# Design review: an antibody Fv against the BAH domain of ASI1-immunoprecipitated protein 3

The starting design was an antibody Fv modelled against the BAH domain of ASI1-immunoprecipitated protein 3 from Arabidopsis thaliana.

Target sequence: NTYDLEVPVLLVPEDKSQKPYVAIIKDITQTKDGSMMILGQWFYRPEEAEKRGGGNWQSSDTRELFYSFHRDEVPAESVMHRCVVYFVPAHKQLPKRKNNPGFIVRKVYDTVEKKLWKLT

Starting design: VH: EVQLVQSGAEVKKPGASVKVSCKASGYTFTVYDMHWVRQAPGQGLEWIGYIITFLGIATYRRKFQGRVTMTADTSTSTVYMELSSLRSEDTAVYYCARLFSVDYYNYGFDYWGQGTLVTVSS VL: DVQVTQSPSSLSASVGDRVTITCRSSQSIDDDYGLNGISWYLHKPGKAPQLLIYEKYKQASGVPDRFSGSGSGTDFTLTISSLQPEDFATYYCQQSGYYTWTFGQGTKVEIK

A model of the two together, with the target as the first chain:
Amino acid sequence: NTYDLEVPVLLVPEDKSQKPYVAIIKDITQTKDGSMMILGQWFYRPEEAEKRGGGNWQSSDTRELFYSFHRDEVPAESVMHRCVVYFVPAHKQLPKRKNNPGFIVRKVYDTVEKKLWKLT
Amino acid sequence: EVQLVQSGAEVKKPGASVKVSCKASGYTFTVYDMHWVRQAPGQGLEWIGYIITFLGIATYRRKFQGRVTMTADTSTSTVYMELSSLRSEDTAVYYCARLFSVDYYNYGFDYWGQGTLVTVSS
Amino acid sequence: DVQVTQSPSSLSASVGDRVTITCRSSQSIDDDYGLNGISWYLHKPGKAPQLLIYEKYKQASGVPDRFSGSGSGTDFTLTISSLQPEDFATYYCQQSGYYTWTFGQGTKVEIK
Repeated sequence: NTYDLEVPVLLVPEDKSQKPYVAIIKDITQTKDGSMMILGQWFYRPEEAEKRGGGNWQSSDTRELFYSFHRDEVPAESVMHRCVVYFVPAHKQLPKRKNNPGFIVRKVYDTVEKKLWKLT
Repeated sequence: EVQLVQSGAEVKKPGASVKVSCKASGYTFTVYDMHWVRQAPGQGLEWIGYIITFLGIATYRRKFQGRVTMTADTSTSTVYMELSSLRSEDTAVYYCARLFSVDYYNYGFDYWGQGTLVTVSS
Repeated sequence: DVQVTQSPSSLSASVGDRVTITCRSSQSIDDDYGLNGISWYLHKPGKAPQLLIYEKYKQASGVPDRFSGSGSGTDFTLTISSLQPEDFATYYCQQSGYYTWTFGQGTKVEIK
């Protein structure tokens, strides 16, 4: 059995009043009892990303996610389905929604320093 | 053209199992989840569960937990739904349906199989 | 689980009539971070269901302009602005947010 890694997916949050999390599958492992675990590398929605001085970031495009280097394990049962994420450097035009369904990423969120950086 | 083609009608006795297939074509199979929905005679549509095709992991409505198994074969772009311990109330047309969303926030089933009649009678 | 209830369960109308079908959810379907999806399907005997409306208001591809969706909160409506003979069918609403796939019980539309 071969699994595709580096696949963006939506994940079910523990609090179902929240929007699904978005992550890249970096690894899939099996525990002793046969349960599957996903190592995910997280994207953050602007409203999920804290600013250093308080509050959260905002975006003019509802498709936007921030990339991060934060990784965490979750049960494989948390996966909802695959999604598409376009990495669009700051100097490039955003793809049109009609022809290019999916999220867009233009920035990297530093989860420790709570800062944003542009993709170059 | 997206198509979902299901296996043919089946007649089963109570207590037996049935396995319905749904072969997808016209799109990248592993990008979309596949759902199963049934309609018993004189009743509305009833959601059964779904399978994440690229992982082979399924989620079932609580009512069917323990009696239903969904699998996916990515080499043939086919999903299967097996329902065991059949009862007369399981008589229904069973549909596979592809999950669709443009914004990953709102969903619908945009393509459906033609349906498979499963009849359970003694 | 979010439950959805349709009304009426059946109706009869003439060609050209304006028809409305309502769908009520057990929880508010507003789009901040909660449940946000209502879709509508047309189902004729012997055929697969057909998606008409997704995301509350958006027509699916190939759906005639006479079909429209509206509503917010817990109350949603499918409107057929001028009923045609081919619109005889059973209509279903569906909660189709992140975690729920619940169908309403259906509304049968009969042409007089």

All structures and outcomes here came from computational prediction, and none from an assay. Numbering is sequential along each chain; binder residues are marked VH or VL, and unmarked residues are the target's.

CDR-H2 covered a largely hydrophobic patch, with VH F54 against V7, V9, I25, V79 and R82, VH I52 and VH L55 on V79, and VH I57 on A76. VH T30 hydrogen-bonded to R82. In CDR-H3, VH Y107 engaged H81, while VH Y104 lay against L10, H81, C83 and F103. VL Y98 rested on M80, and VL Y33, VL Y99 and VH Y105 met the target loop running from V12 to P20.

## 1. VH Y107S

The prediction for VH Y107S was a large setback. This CDR-H3 tyrosine had lain against H81 and hydrogen-bonded to it, and with serine no reliable complex emerged. Serine keeps a hydroxyl but probably lacked the reach and ring surface to engage the histidine.

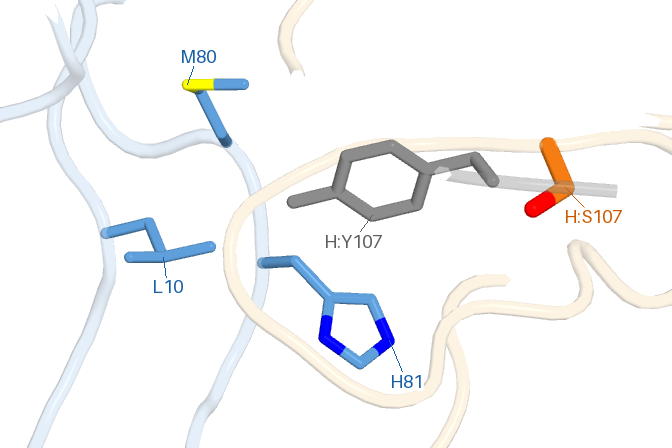
VH Y107S near target L10, M80 and H81, with the old side chain gray, the new one orange and target residues blue. Only one of the repeated predictions is pictured each time, with dashes for its possible hydrogen bonds; the discussion ignores those that don't recur across predictions.

## 2. VL Y33D

The VL Y33D variant was predicted to gain affinity and became the current lead. The CDR-L1 tyrosine had rested on K19, whereas aspartate only grazed it, and VL Y99 picked up P20. A negative charge near the lysine may have been worth more than the lost packing.

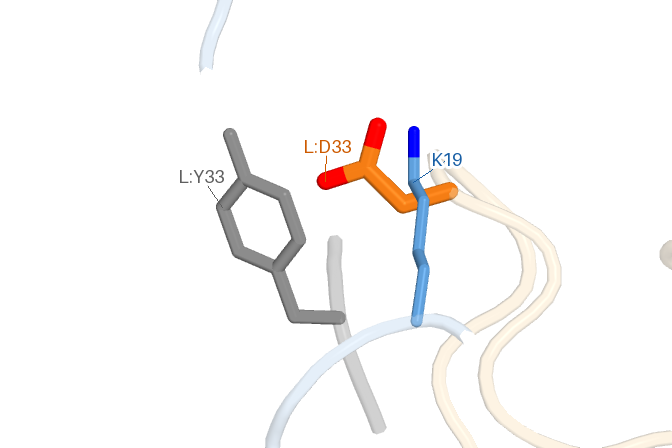
VL Y33D beside target K19, with the old binder laid onto the new pose.

## 3. VH I52L and VH F54D

Together, VH I52L and VH F54D were expected to leave the Fv far less able to bind. In the lead, VH I52 contacted V79 and M80, and VH F54 sat among V7, V9, I25 and R82. The candidate could not be placed with confidence. A carboxylate in that hydrophobic patch was the likelier cause, though neither mutation was tested alone.

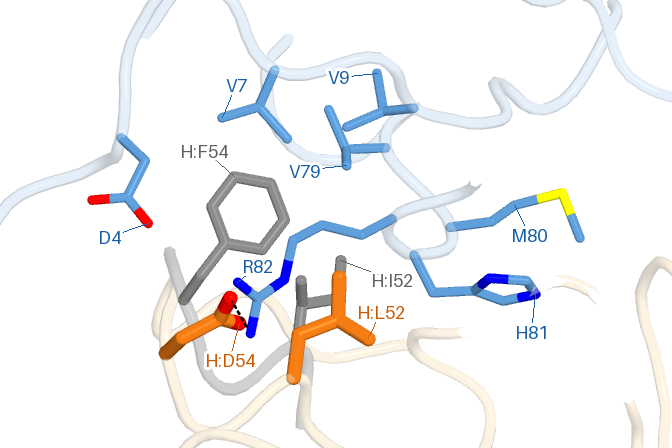
VH I52L and VH F54D among target D4, V7, V9 and V79 to R82.

## 4. VH V31E

VH V31E was a computed setback. In CDR-H1, glutamate only brushed R82, as valine had, so the opposite charges yielded no steady salt bridge. VL Y98 lost P20 and M80 while other contacts appeared, including VH Y107 on M80. The local contacts did not explain the decline.

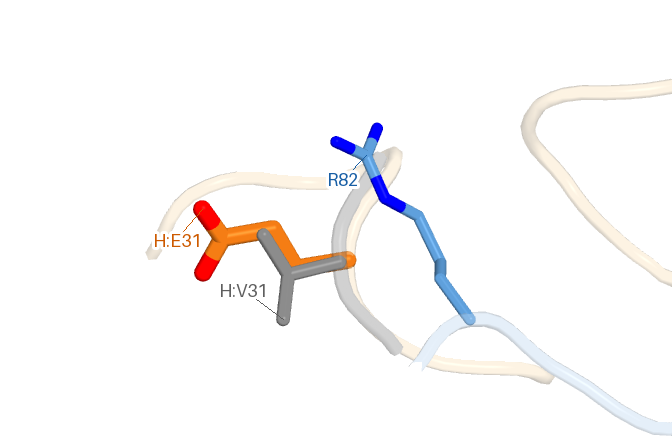
VH V31E beside target R82.

## 5. VL Y98M and VL Y99T

The candidate with VL Y98M and VL Y99T was predicted to lose affinity. In CDR-L3, VL Y99 had spanned V12, P13, K16, P20 and M80 and hydrogen-bonded to the Q18 backbone; threonine kept only V12. VL M98 retained P20 and M80 and spread onto V12, P13 and K16. That packing apparently fell short of replacing the two tyrosines, though the mutations' effects could not be separated.

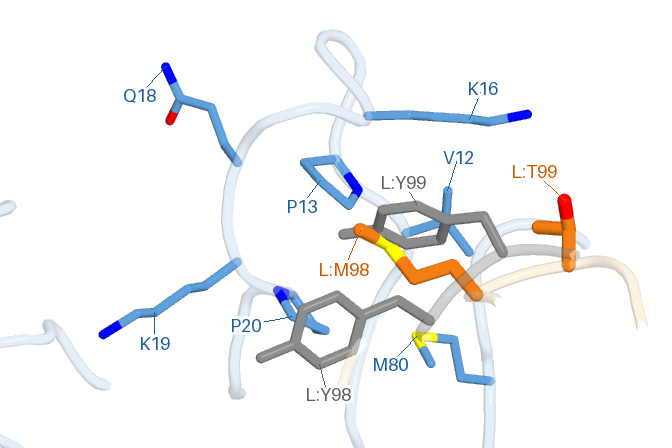
VL Y98M and VL Y99T with target V12, P13, K16, Q18, P20 and M80.

## 6. VL Y99L

VL Y99L was modelled as leaving the Fv less able to bind. Leucine held V12 and K16 but gave up P13, P20, M80 and the bond to Q18. VL Y98 gained P13 and a bond to the K16 backbone, yet a smaller side chain with no hydrogen-bond donor seemed a poor substitute.

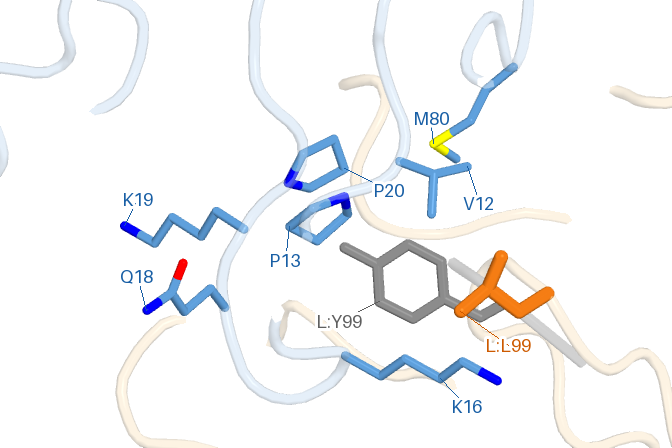
VL Y99L with target V12, P13, K16, Q18, P20 and M80.

## 7. VH D33S and VL Y98R

VH D33S with VL Y98R amounted to a neutral change in the prediction and was not kept. In CDR-H1, serine loosened the aspartate's contact with H81, while VL R98 left P20 and M80 and merely skimmed K16 and S17. New hydrogen bonds from VH Y50 and VH T59 to the backbones of V79 and E77, respectively, may have offset these losses.

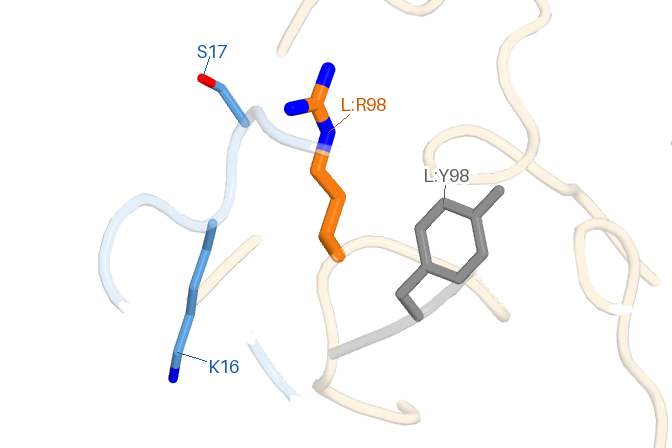
VL Y98R near target K16 and S17, with the old binder laid onto the new pose.

## 8. VH F54Y and VL D33E

The variant carrying VH F54Y and VL D33E was predicted to lose much of its affinity. No dependable pose remained. Tyrosine may have forced a hydroxyl into the patch formed by V7, V9 and I25, although the longer acid, at a position that had grazed K19, could also have contributed.

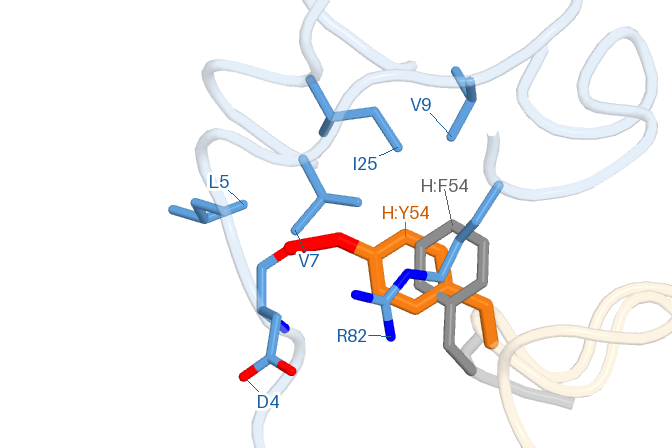
VH F54Y among target D4, L5, V7, V9, I25 and R82.

## 9. VL Y99K

VL Y99K was expected to leave the Fv better able to bind, and it joined VL Y33D in the current lead. The pose shifted. Lysine kept V12 and M80, released P13, K16 and P20, and traded the Q18 bond for hydrogen bonds to the backbones of E77 and V79. VL Y98 moved onto V12 and P13, and VH Y50 bonded to the M80 backbone.

Lysine's long aliphatic stem can pack while its amino group reaches backbone carbonyls. That combination, which neither leucine nor threonine offers, plausibly accounted for the gain.

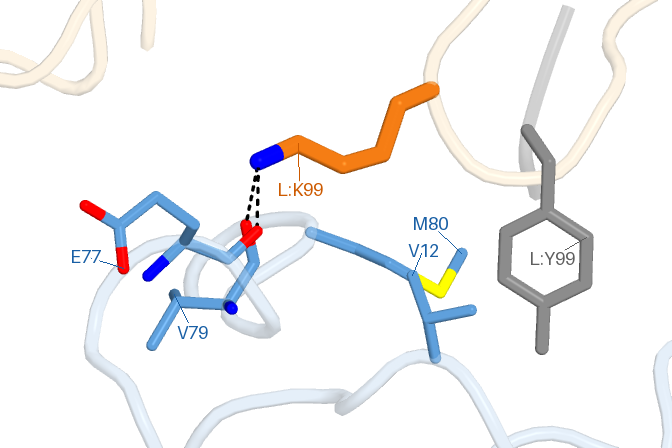
VL Y99K with target V12, E77, V79 and M80, the old binder laid onto the new pose.

## 10. VH S101E

For VH S101E, the computed result was a large setback. This CDR-H3 serine had hydrogen-bonded to H81, whereas glutamate made only glancing contact with H81, R82 and C83. VH I57 also came away from M36 and A76. A longer, charged side chain without a firm partner was probably hard to accommodate here.

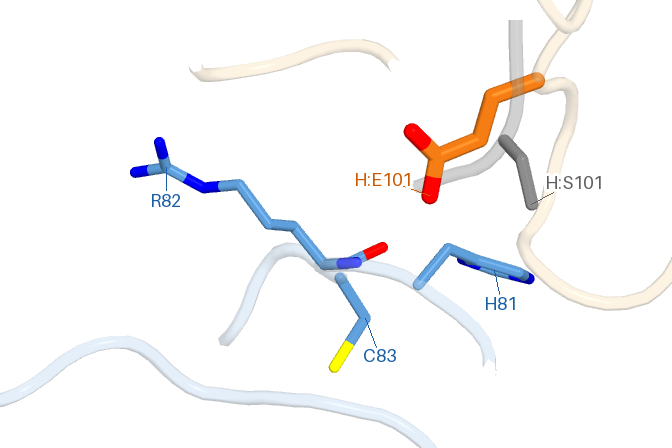
VH S101E beside target H81, R82 and C83.

## 11. VH S101N

The VH S101N variant was predicted to keep about the affinity of the current lead, which stayed in place. Asparagine lost the H81 bond and found no lasting partner, but in a shifted pose VH V102 reached R82 and VH D103 reached V84. The serine's bond thus looked replaceable, suggesting that glutamate's penalty had come from its charge or length.

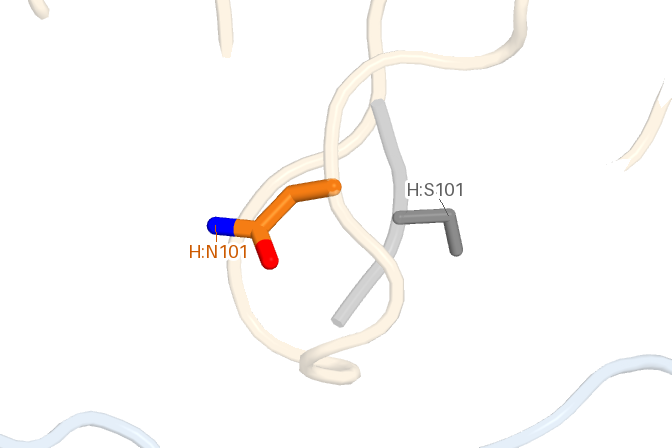
VH S101N, with the old binder laid onto the new pose and no target residue near enough to draw.

## 12. VH V31N and VL L35Y

VH V31N with VL L35Y was modelled as leaving the Fv slightly less able to bind. Asparagine, like valine, stayed at the fringe of R82. In CDR-L1, tyrosine reached P20 and M80 where leucine had made no consistent contact, but VL Y98 lost M80 and VH I57 lost A76. The new ring may have competed for surface already covered.

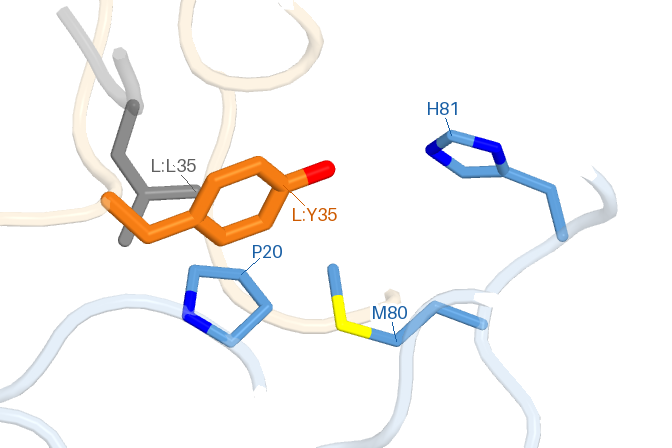
VL L35Y near target P20, M80 and H81.

## 13. VH V31N and VH D33N

VH V31N with VH D33N was a predicted improvement, and both entered the current lead. The old CDR-H1 residues had only skirted the target strand from M80 to R82. Now VH N31 hydrogen-bonded to R82, while VH N33 lay against H81 and bonded to the M80 backbone, which VH Y50 released.

Neutral amides can both donate and accept hydrogen bonds, which probably suited this strand. VH N31 had made no such bond in the previous candidate, so the credit belonged to the pair.

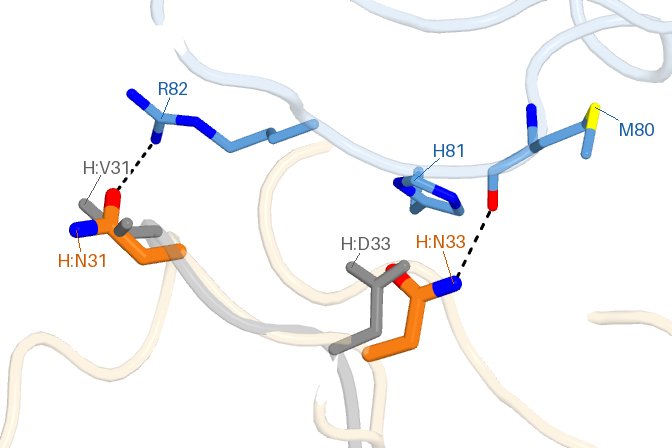
VH V31N and VH D33N along target M80, H81 and R82.

## 14. VH V102I

The VH V102I variant was expected to roughly match the lead's affinity and was not adopted. Both side chains rested on P101 from CDR-H3, so the extra carbon apparently added little. New framework hydrogen bonds to the target's N1 came alongside the loss of VL Y98's packing against K16.

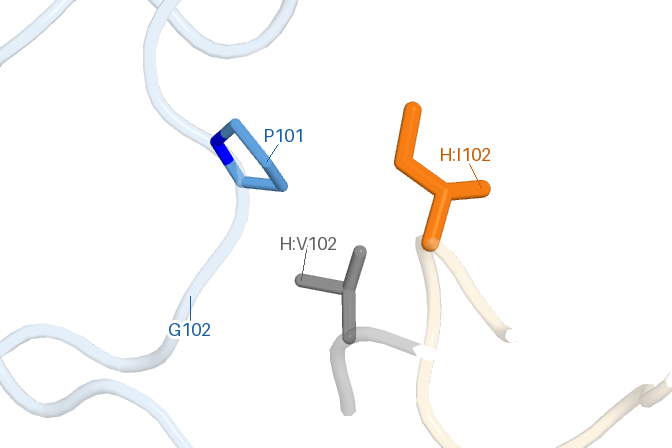
VH V102I beside target P101 and G102.

## 15. VH S101P

VH S101P was predicted to leave the Fv about as able to bind, and the lead was unchanged. By this stage the serine had no stable target contact. Proline settled against H81 and VH Y104 gained bonds to the T62 and R63 backbones, but VL K99 lost its bond to V79. These changes may have cancelled out.

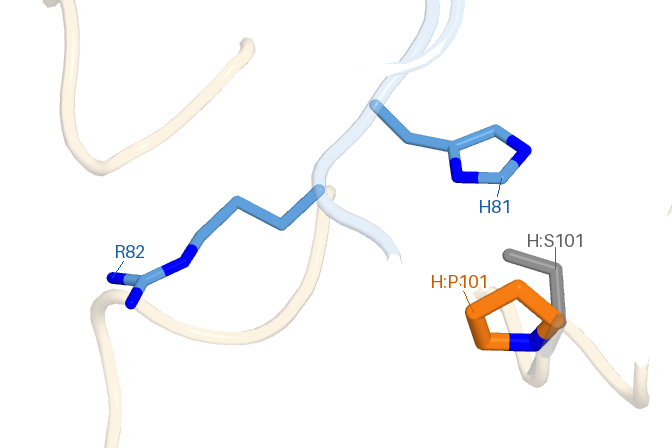
VH S101P beside target H81 and R82.

## 16. VH Y104V

VH Y104V came out as a predicted setback. The CDR-H3 tyrosine had covered L10 and F103, both on target strands, whereas valine touched P20 instead. VH V102 and VH D103 gained bonds to the V84 and G102 backbones, and VL Y98 lost V12. Valine was probably too short to bridge the surface the ring had occupied.

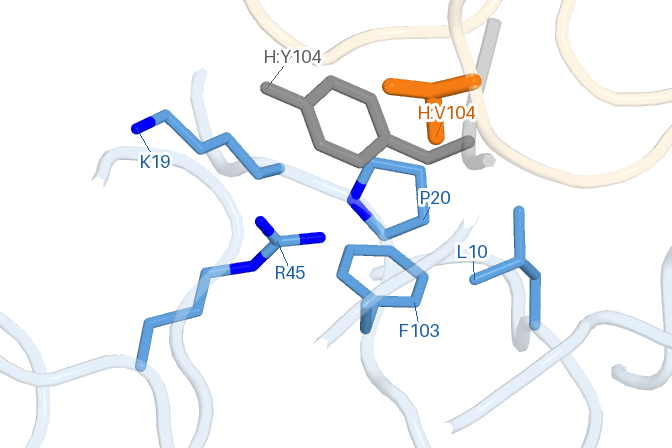
VH Y104V with target L10, K19, P20, R45 and F103.

## The final design

The best design was candidate 13, which carried VH V31N, VH D33N, VL Y33D and VL Y99K. It was predicted to bind far better than the start, with a confidently modelled interface.

Final design: VH: EVQLVQSGAEVKKPGASVKVSCKASGYTFTNYNMHWVRQAPGQGLEWIGYIITFLGIATYRRKFQGRVTMTADTSTSTVYMELSSLRSEDTAVYYCARLFSVDYYNYGFDYWGQGTLVTVSS VL: DVQVTQSPSSLSASVGDRVTITCRSSQSIDDDDGLNGISWYLHKPGKAPQLLIYEKYKQASGVPDRFSGSGSGTDFTLTISSLQPEDFATYYCQQSGYKTWTFGQGTKVEIK

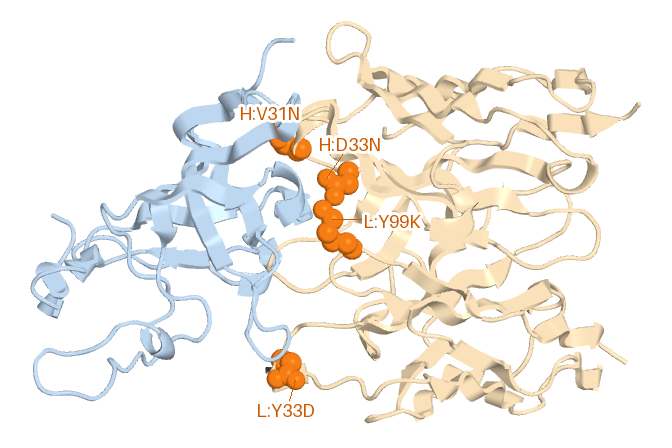
The whole final complex, with the target pale blue, the binder pale orange and side chains that differ from the start as orange spheres.

## What this target wants from a binder

The predictions favored a hydrophobic CDR-H2, with VH F54 on V7, V9 and I25, and aliphatic VH I52, VH L55 and VH I57 covering V79, M36 and A76. They also favored keeping VH Y104 over L10 and F103. VH Y107 mattered greatly at the start, although it was not among the final design's main contacts.

Along the stretch from E77 to R82, the models preferred hydrogen-bonding side chains: the paired VH N31 and VH N33, and the long donor VL K99. VL Y98 covered the loop from V12 to P20, and VL D33 was preferred to tyrosine near K19.

The predictions argued against shrinking VH Y104 or VH Y107, putting leucine in place of VL K99, and introducing glutamate at VH positions 31 or 101, despite the nearby R82. Polar replacements for VH F54 also looked risky, though they were only tried alongside other mutations.